The target was the dual-action ribosomal maturation protein DarP from Gammaproteobacteria.

Target sequence: MSDQDPYPFEDDVEEIIYVSKSELKRDMDELKAMGARLMDMKPAMLDKLPLNERLREALDESKRIKSNNARKRHLGFIGKLMRDQELEPIQKYLDSLDSTSEEYNRRFHQLERWRDRLINEGHEVLTEYLDKYPEADHQHIRQLVRNAQKEAGQDKPPAASRKLFKYLREVDEEH

Starting minibinder sequence: DDDFIPVRVKRGARNELRRAFLALRRARRLEARRPSGSSGRRRRRRLLFFFFRLLRRFLSDEVFDYIEAEDQ

Here is the predicted structure of the unmutated complex.
């Protein structure tokens, strides 16, 4: 047996923190939701994670389970195994996937805003765009914008607007 | 209708657990104000798992199983 420290330091005094049961239940449900995301991943994606053997075997087995009731029960089992797994690497990987999806959506909506501004606001927007995207072909984009502005004054399918957006996306992909 | 679970900790470990708990509560509040915020959701999730790993040091699996079984 090891000797006891004869002087209790302030850090050795015990205290009580009270944790909400309902908050803890919600936290546990989030672990279970994380497990459900893993159940939907292909084996090649699971290979990128440092999963312990029990958890990986359970995830592989989940691919052979088809019935909703059986999948629900298996998810319960996976949720328990998540408690024995280091969660930070899994969270980091899921964060990278979510960040990639959110970044894609953000860029797509930004391009939609550029298209709408180019059509509806004037030549100053085109100058602003070209300052940010100097690799764009100035004559080509001027023509696309002009065609889309003419189209906006008509009640027609937005073919020119789509051509403009397609070009904005091509420039963005190379930017 | 909400009950509390007492977590008994030494004062040094209490500070770490309390800081994680408060950070998580703050992140939840910020996410609620901007529900479409992806960065807020990612931050809350990281804090959640960090807090959960700390909390596991102090609570047994039987406590977690009990809470899971109270599926209402």
């Amino acid at each position: 047996m090891s000797d006891q420290d004869p002087y209790p330091f302030e850090d050795d005094v015990e205290e009580i923190i009270y944790v909400s049961k309902s908050e803890l239940k919600r936290d546990m449900d989030e672990l279970k939701a994380m497990g459900a995301r893993l159940m939907d991943m292909k084996p090649a994606m699971l290979d990128k994670l440092p999963l312990n053997e029990r958890l990986r075997e359970a995830l592989d087995e989940s691919k052979r389970i088809k019935s909703n009731n059986a999948r629900k029960r298996h998810l319960g089992f996976i949720g328990k195994l998540m408690r024995d797994q280091e969660l930070e690497p899994i969270q980091k990987y899921l964060d990278s996937l979510d960040s990639t999806s959110e970044e894609y959506n953000r860029r797509f909506h930004q391009l939609e805003r550029w298209r709408d501004r180019l059509i509806n606001e004037g030549h100053e927007v085109l100058t602003e765009y070209l300052d940010k995207y100097p690799e764009a072909d100035h004559q080509h984009i001027r023509q696309l914008v002009r065609n889309a502005q003419k189209e906006a004054g008509q009640d027609k399918p937005p073919a020119a607007s789509r051509k403009l957006f397609k070009y904005l996306r091509e420039v963005d992909e190379e930017h | 209708d909400d009950d509390f679970i007492p977590v008994r900790v030494k004062r040094g470990a209490r500070n770490e657990l309390r800081r994680a708990f408060l950070a998580l509560r703050r992140a939840r509040r910020l996410e609620a104000r901007r529900p479409s915020g992806s960065s807020g959701r990612r931050r809350r999730r990281r804090l959640l798992f960090f807090f959960f790993r700390l909390l596991r040091r102090f609570l047994s699996d039987e406590v977690f199983d009990y809470i899971e079984a109270e599926d209402q």

However plausible, the structures and binding effects described here were computed, not measured.

The first mutant, R14K, altered a binder loop arginine that lay against target E15 and formed a salt bridge with it. After R14K, the binder was predicted to hold the target about as tightly as the starting sequence, which remained the working design. Lysine preserved both the packing and the salt bridge, suggesting that either long, positively charged side chain could serve here.

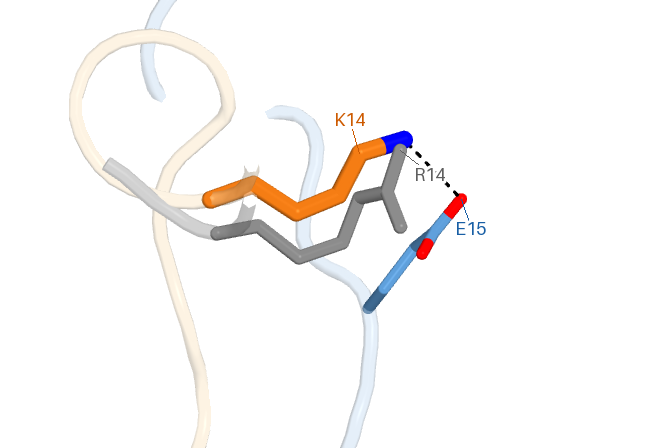
R14K beside target E15, with the old side chain in gray, the new one in orange and target residues in blue. Each close-up shows one of several predicted models, with close polar atoms joined by dashes; the text goes by what most predictions agree on, which may be fewer bonds.

R11E reversed a charge in the same loop. Binder R11 had rested against target E10 and E15, formed a salt bridge with E15, and made backbone hydrogen bonds to D11 and V13. The mutant behaved in the model as a binder equivalent to the working design and was not kept. The glutamate only grazed target D11, while binder V9 gained contact with E15. Since so much could be lost without apparent cost, these loop contacts probably contributed little.

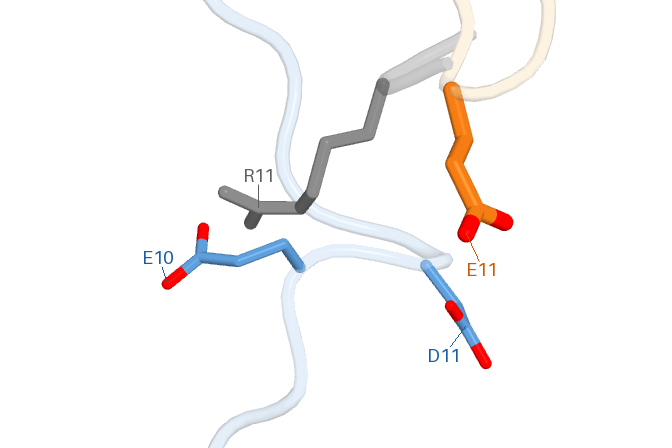
R11E with target E10 and D11.

D2P replaced an aspartate near the binder's N-terminus that hydrogen-bonded to target S20 and S22. For D2P, the predicted binding verdict was neutral, and D2 stayed. Proline, which has no polar side chain, gave up those bonds, but its backbone formed one with target K21. The end of the chain may have been flexible enough to trade one polar contact for another.

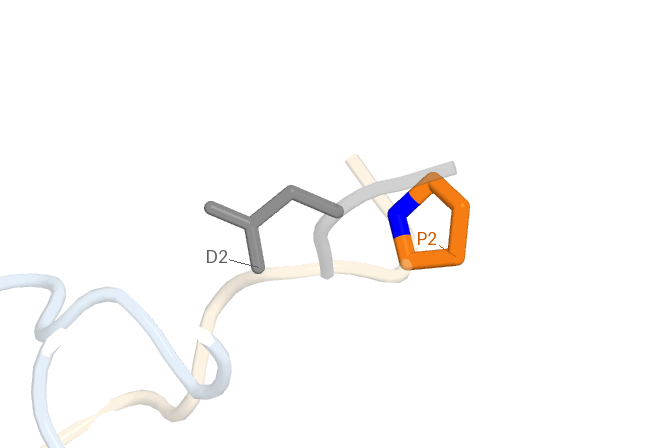
D2P, with no target residue close enough to be drawn.

D65E lengthened an acidic side chain in the binder's third helix, where D65 formed a salt bridge with target R83. Introduced into this binder, D65E was a neutral change for predicted binding and was not adopted. The glutamate paired with target K80 instead. With both basic residues on offer, an acid of either length could apparently find a partner.

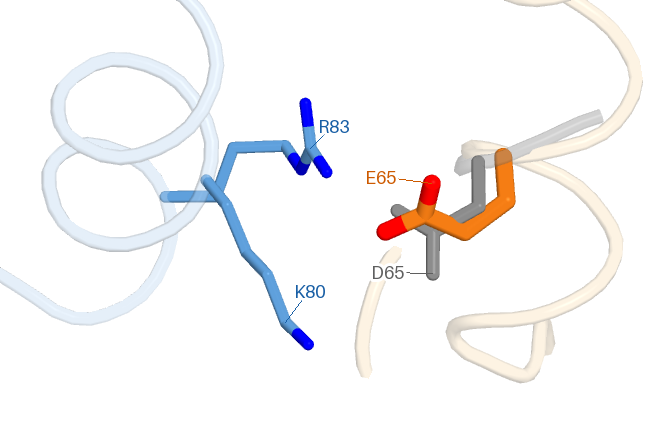
D65E with target K80 and R83.

R44Y changed an arginine in the binder's second helix that formed a salt bridge with target E30. After R44Y, the modelled grip on the target was about as tight as that of the working design, which was left unchanged. The tyrosine lay against E30 and hydrogen-bonded to target D27. Its ring and hydroxyl group may together have compensated for the lost charge pair.

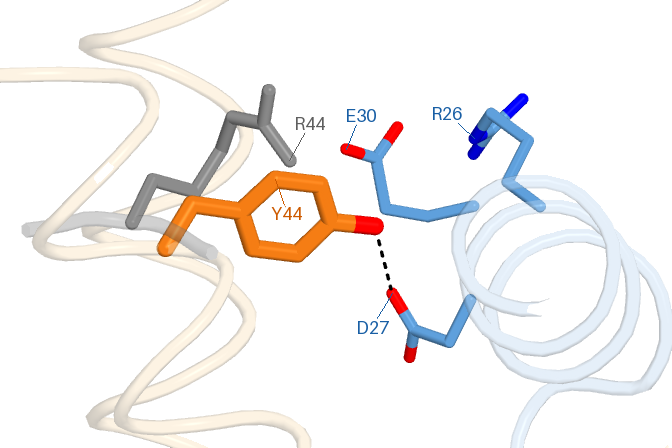
R44Y with target R26, D27 and E30.

F50R, also in the second helix, replaced a phenylalanine that only brushed target E88. The mutant behaved in the prediction as an improved binder and became the working design. R50 was likewise only marginally in contact with E88, so no direct bond explained the gain. A positive charge may have suited this acidic neighborhood better than a largely unused aromatic ring. Farther away, binder R8 gained a salt bridge with target E14, and V9 came to rest against E15.

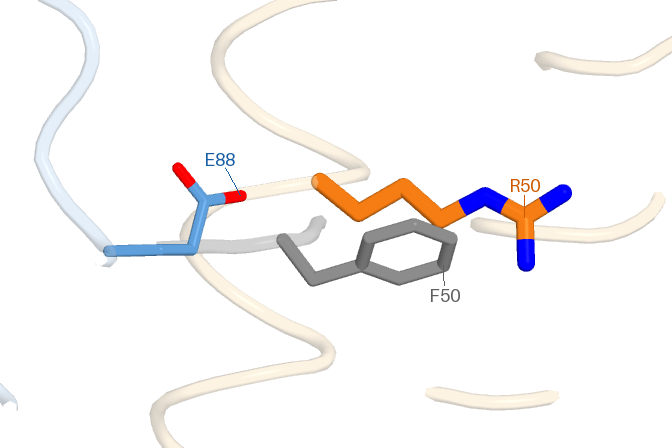
F50R with target E88.

R18L was made in the binder's first helix, where R18 lay along target E15 and formed a salt bridge with it. The computed binding verdict on R18L was neutral, so the working design kept R18. Leucine left E15 and packed against target I17. A hydrophobic contact with the target's strand thus appeared to be worth about as much as the charge pair it replaced.

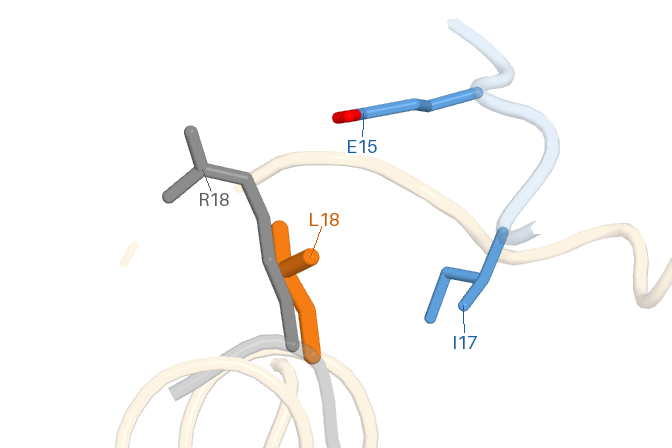
R18L with target E15 and I17.

R45M altered a second-helix arginine that, in the working design, leaned on target E30 and formed a salt bridge with it. Introduced into this binder, R45M was a large improvement for predicted binding, and it was carried forward alongside F50R. Methionine kept the contact with E30 and also reached target L87 and Q91. Binder R41 and R42 both settled against Q91, and R42 also against K92. A flexible, uncharged side chain probably fitted the partly hydrophobic surface around L87 better than arginine, whose charge is costly to bury. Binder R41 and R44 supplied salt bridges to E30 in the resulting complex.

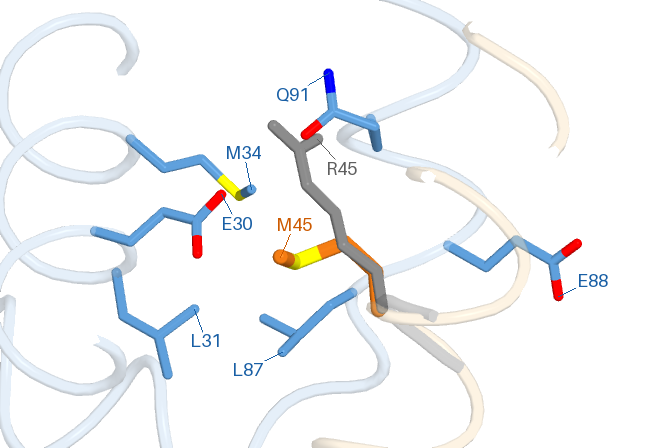
R45M with target E30, L31, M34, L87, E88 and Q91.

F4Y added a hydroxyl group to a phenylalanine in the binder's strand that rested on target Y18 and S20. After F4Y, the binder was predicted to hold the target much more loosely than the working design did, and the mutation was rejected. Tyrosine kept both contacts and added V19, while binder R8 lost its packing with target E14 and F21 its packing with V19. The hydroxyl found no hydrogen-bond partner on the target and may have disturbed the fit, although the local contacts did not account for so large a decline.

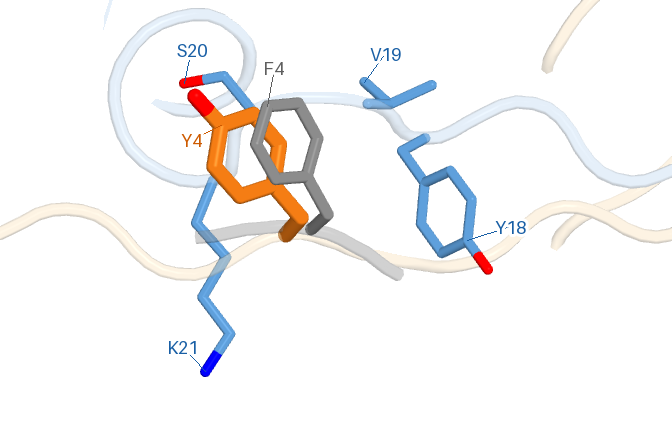
F4Y with target Y18, V19, S20 and K21.

S39A changed a serine in the binder's second helix that had no stable contact with the target. The mutant behaved in the model as a severely compromised binder and was discarded. Alanine made no stable contact either, and the interface offered no explanation. Serine near the start of a helix can cap it by hydrogen bonding to the backbone, so an effect on the binder's own structure was one possibility.

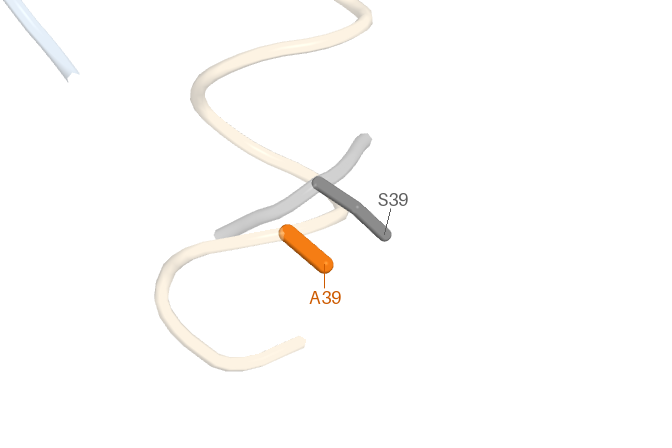
S39A, with no target residue near enough to be shown.

I5L exchanged isomers in the binder's strand, where I5 made a backbone hydrogen bond with target V19 and lay against K21. For I5L, the predicted binding verdict was unfavorable, and I5 was retained. Leucine preserved both interactions, but farther along the strand binder V7 lost its packing with target I17 and R8 with E14. Beta-branched residues such as isoleucine favor an extended backbone, so leucine may have supported the strand pairing less well.

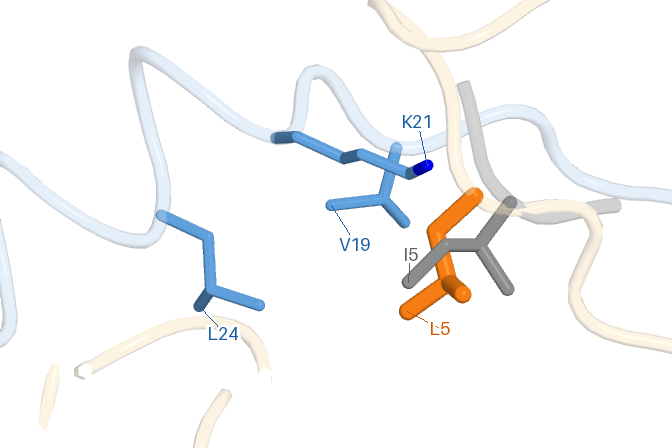
I5L with target V19, K21 and L24.

K10P replaced a lysine at the end of the binder's strand that only skimmed target residues D11 to E14. Introduced into this binder, K10P was a major setback for predicted binding and was dropped. Proline remained loosely near target V13 and E14. The salt bridges from binder R8 to E14 and from R18 to E15 disappeared, although R14 and R25 formed others. Proline restricts the backbone and lacks an amide hydrogen, so it may have distorted the strand's end, besides removing a positive charge beside an acidic stretch.

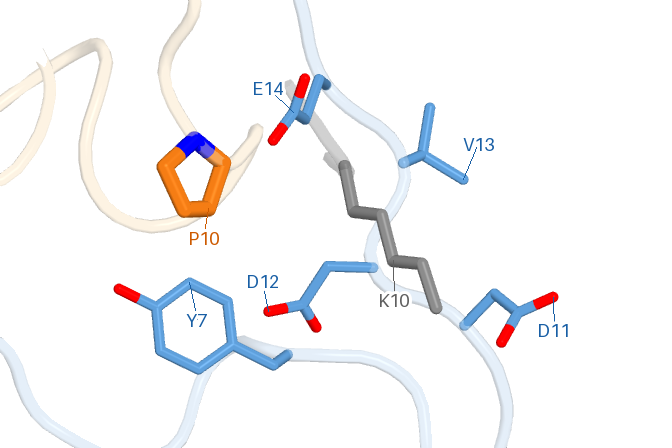
K10P with target Y7, D11, D12, V13 and E14.

L48V shortened a second-helix leucine that packed against target D27, L31 and L87. After L48V, the computed hold on the target was far looser than that of the working design, which kept L48. Valine reached only D27, and binder R41 and R42 lost their packing against target Q91. The shorter side chain probably left the hydrophobic patch at L31 and L87 underfilled, and valine is also less suited to a helix than leucine.

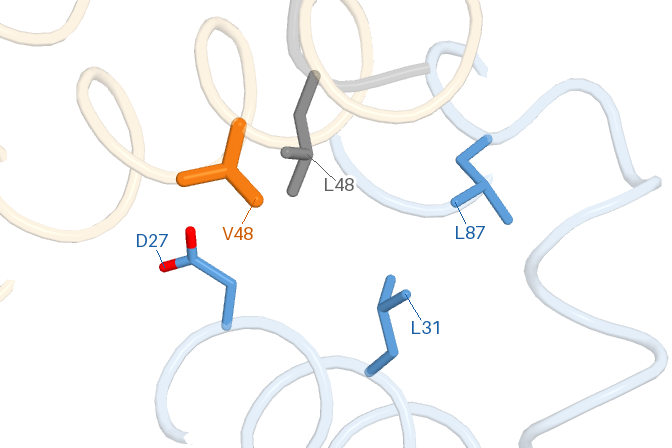
L48V with target D27, L31 and L87.

Q72N shortened the binder's C-terminal residue, which had only a glancing contact with target K25. The mutant behaved in the prediction as a much poorer binder and was not carried forward. Asparagine lay loosely near target K72 instead, and at a distance binder V7 and R18 lost their packing against target I17 and E15. These contacts did not explain why so mild a terminal change had so large an effect.

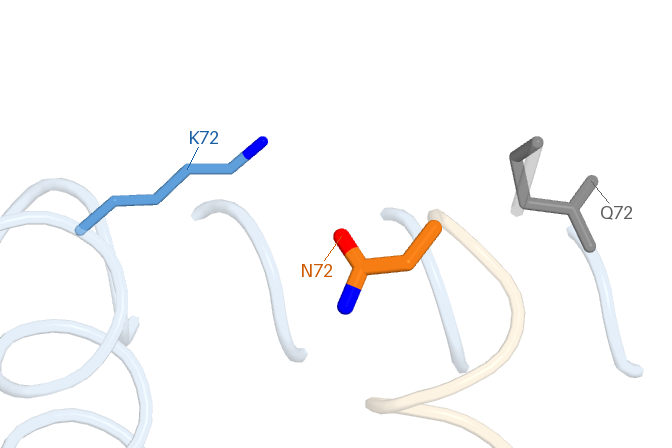
Q72N with target K72.

E68A truncated a glutamate in the binder's third helix that rested on target M28. The modelled binding verdict on E68A was strongly unfavorable, and E68 stayed. Alanine scarcely reached target M28 or K32, and the distant salt bridge between binder R18 and target E15 was lost. The longer side chain probably helped to cover M28, and its charge may have complemented K32, with which it had paired in the starting design.

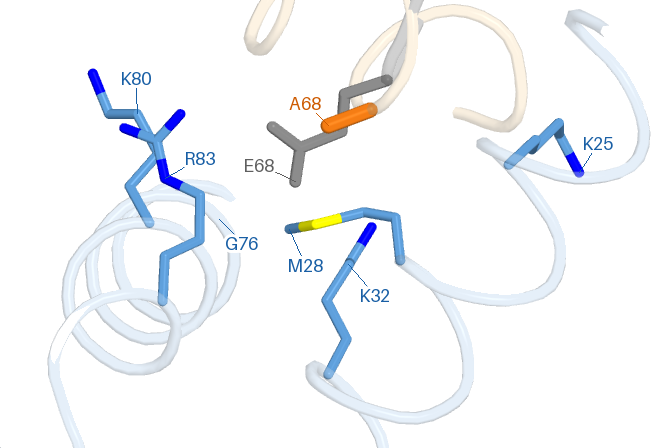
E68A with target K25, M28, K32, G76, K80 and R83.

R41H replaced a second-helix arginine that formed a salt bridge with target E30 and both hydrogen-bonded to and lay against Q91. Introduced into this binder, R41H was a large setback for predicted binding and was rejected. Histidine made only slight contact with E30. Binder R42 also lost its packing against target Q91 and K92, and M45 against L87. Shorter and mostly uncharged, histidine apparently could not span E30 and Q91, which may have loosened the neighboring contacts.

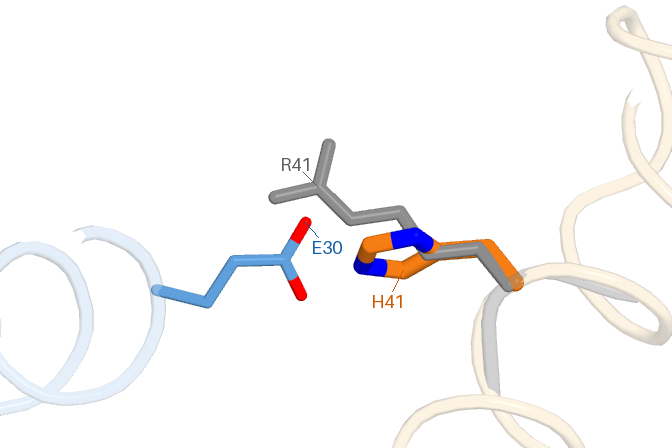
R41H with target E30.

The best design overall was R45M+F50R. It was predicted to bind far better than the starting design, and its interface was modelled with confidence.

Final sequence: DDDFIPVRVKRGARNELRRAFLALRRARRLEARRPSGSSGRRRRMRLLFRFFRLLRRFLSDEVFDYIEAEDQ

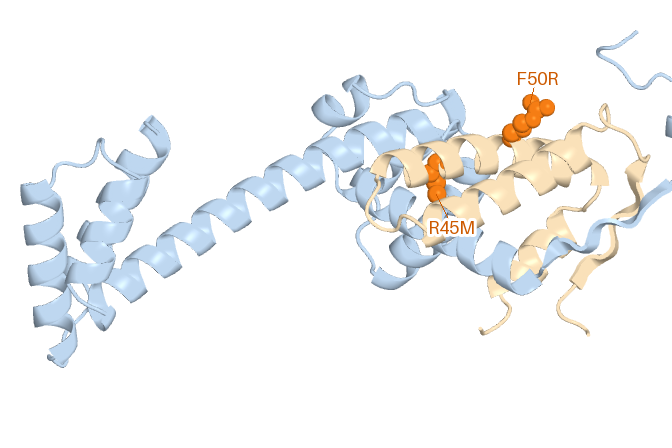
The final complex, with the target in pale blue, the binder in pale orange and the side chains changed by R45M+F50R as orange spheres.

The predictions favored a binder that engaged both the target's exposed strand and its helical face. On the strand, binder I5, V7 and V9 paired through the backbone with target V19, I17 and E15. Isoleucine was preferred to leucine at binder position 5, phenylalanine to tyrosine at 4, and lysine to proline at 10.

On the helical face, the predictions favored hydrophobic side chains long enough to reach the target: methionine at binder position 45 against target L87, and leucine at 48 against L31 and L87. Binder F52 and I67, which were not mutated, covered target L24 and M28. Around this patch, long charged residues were favored, with arginine at 41 spanning target E30 and Q91, arginine at 50 near E88, and glutamate at 68 over M28. The substitutions tried at binder positions 2, 11, 14, 18, 44 and 65 made little predicted difference.

The predictions argued against arginine at binder position 45, shorter side chains at 41, 48 and 68, and proline at the strand's end. They also favored keeping S39 and Q72, for reasons the contacts did not reveal, so a position with little target contact could not be assumed free to change.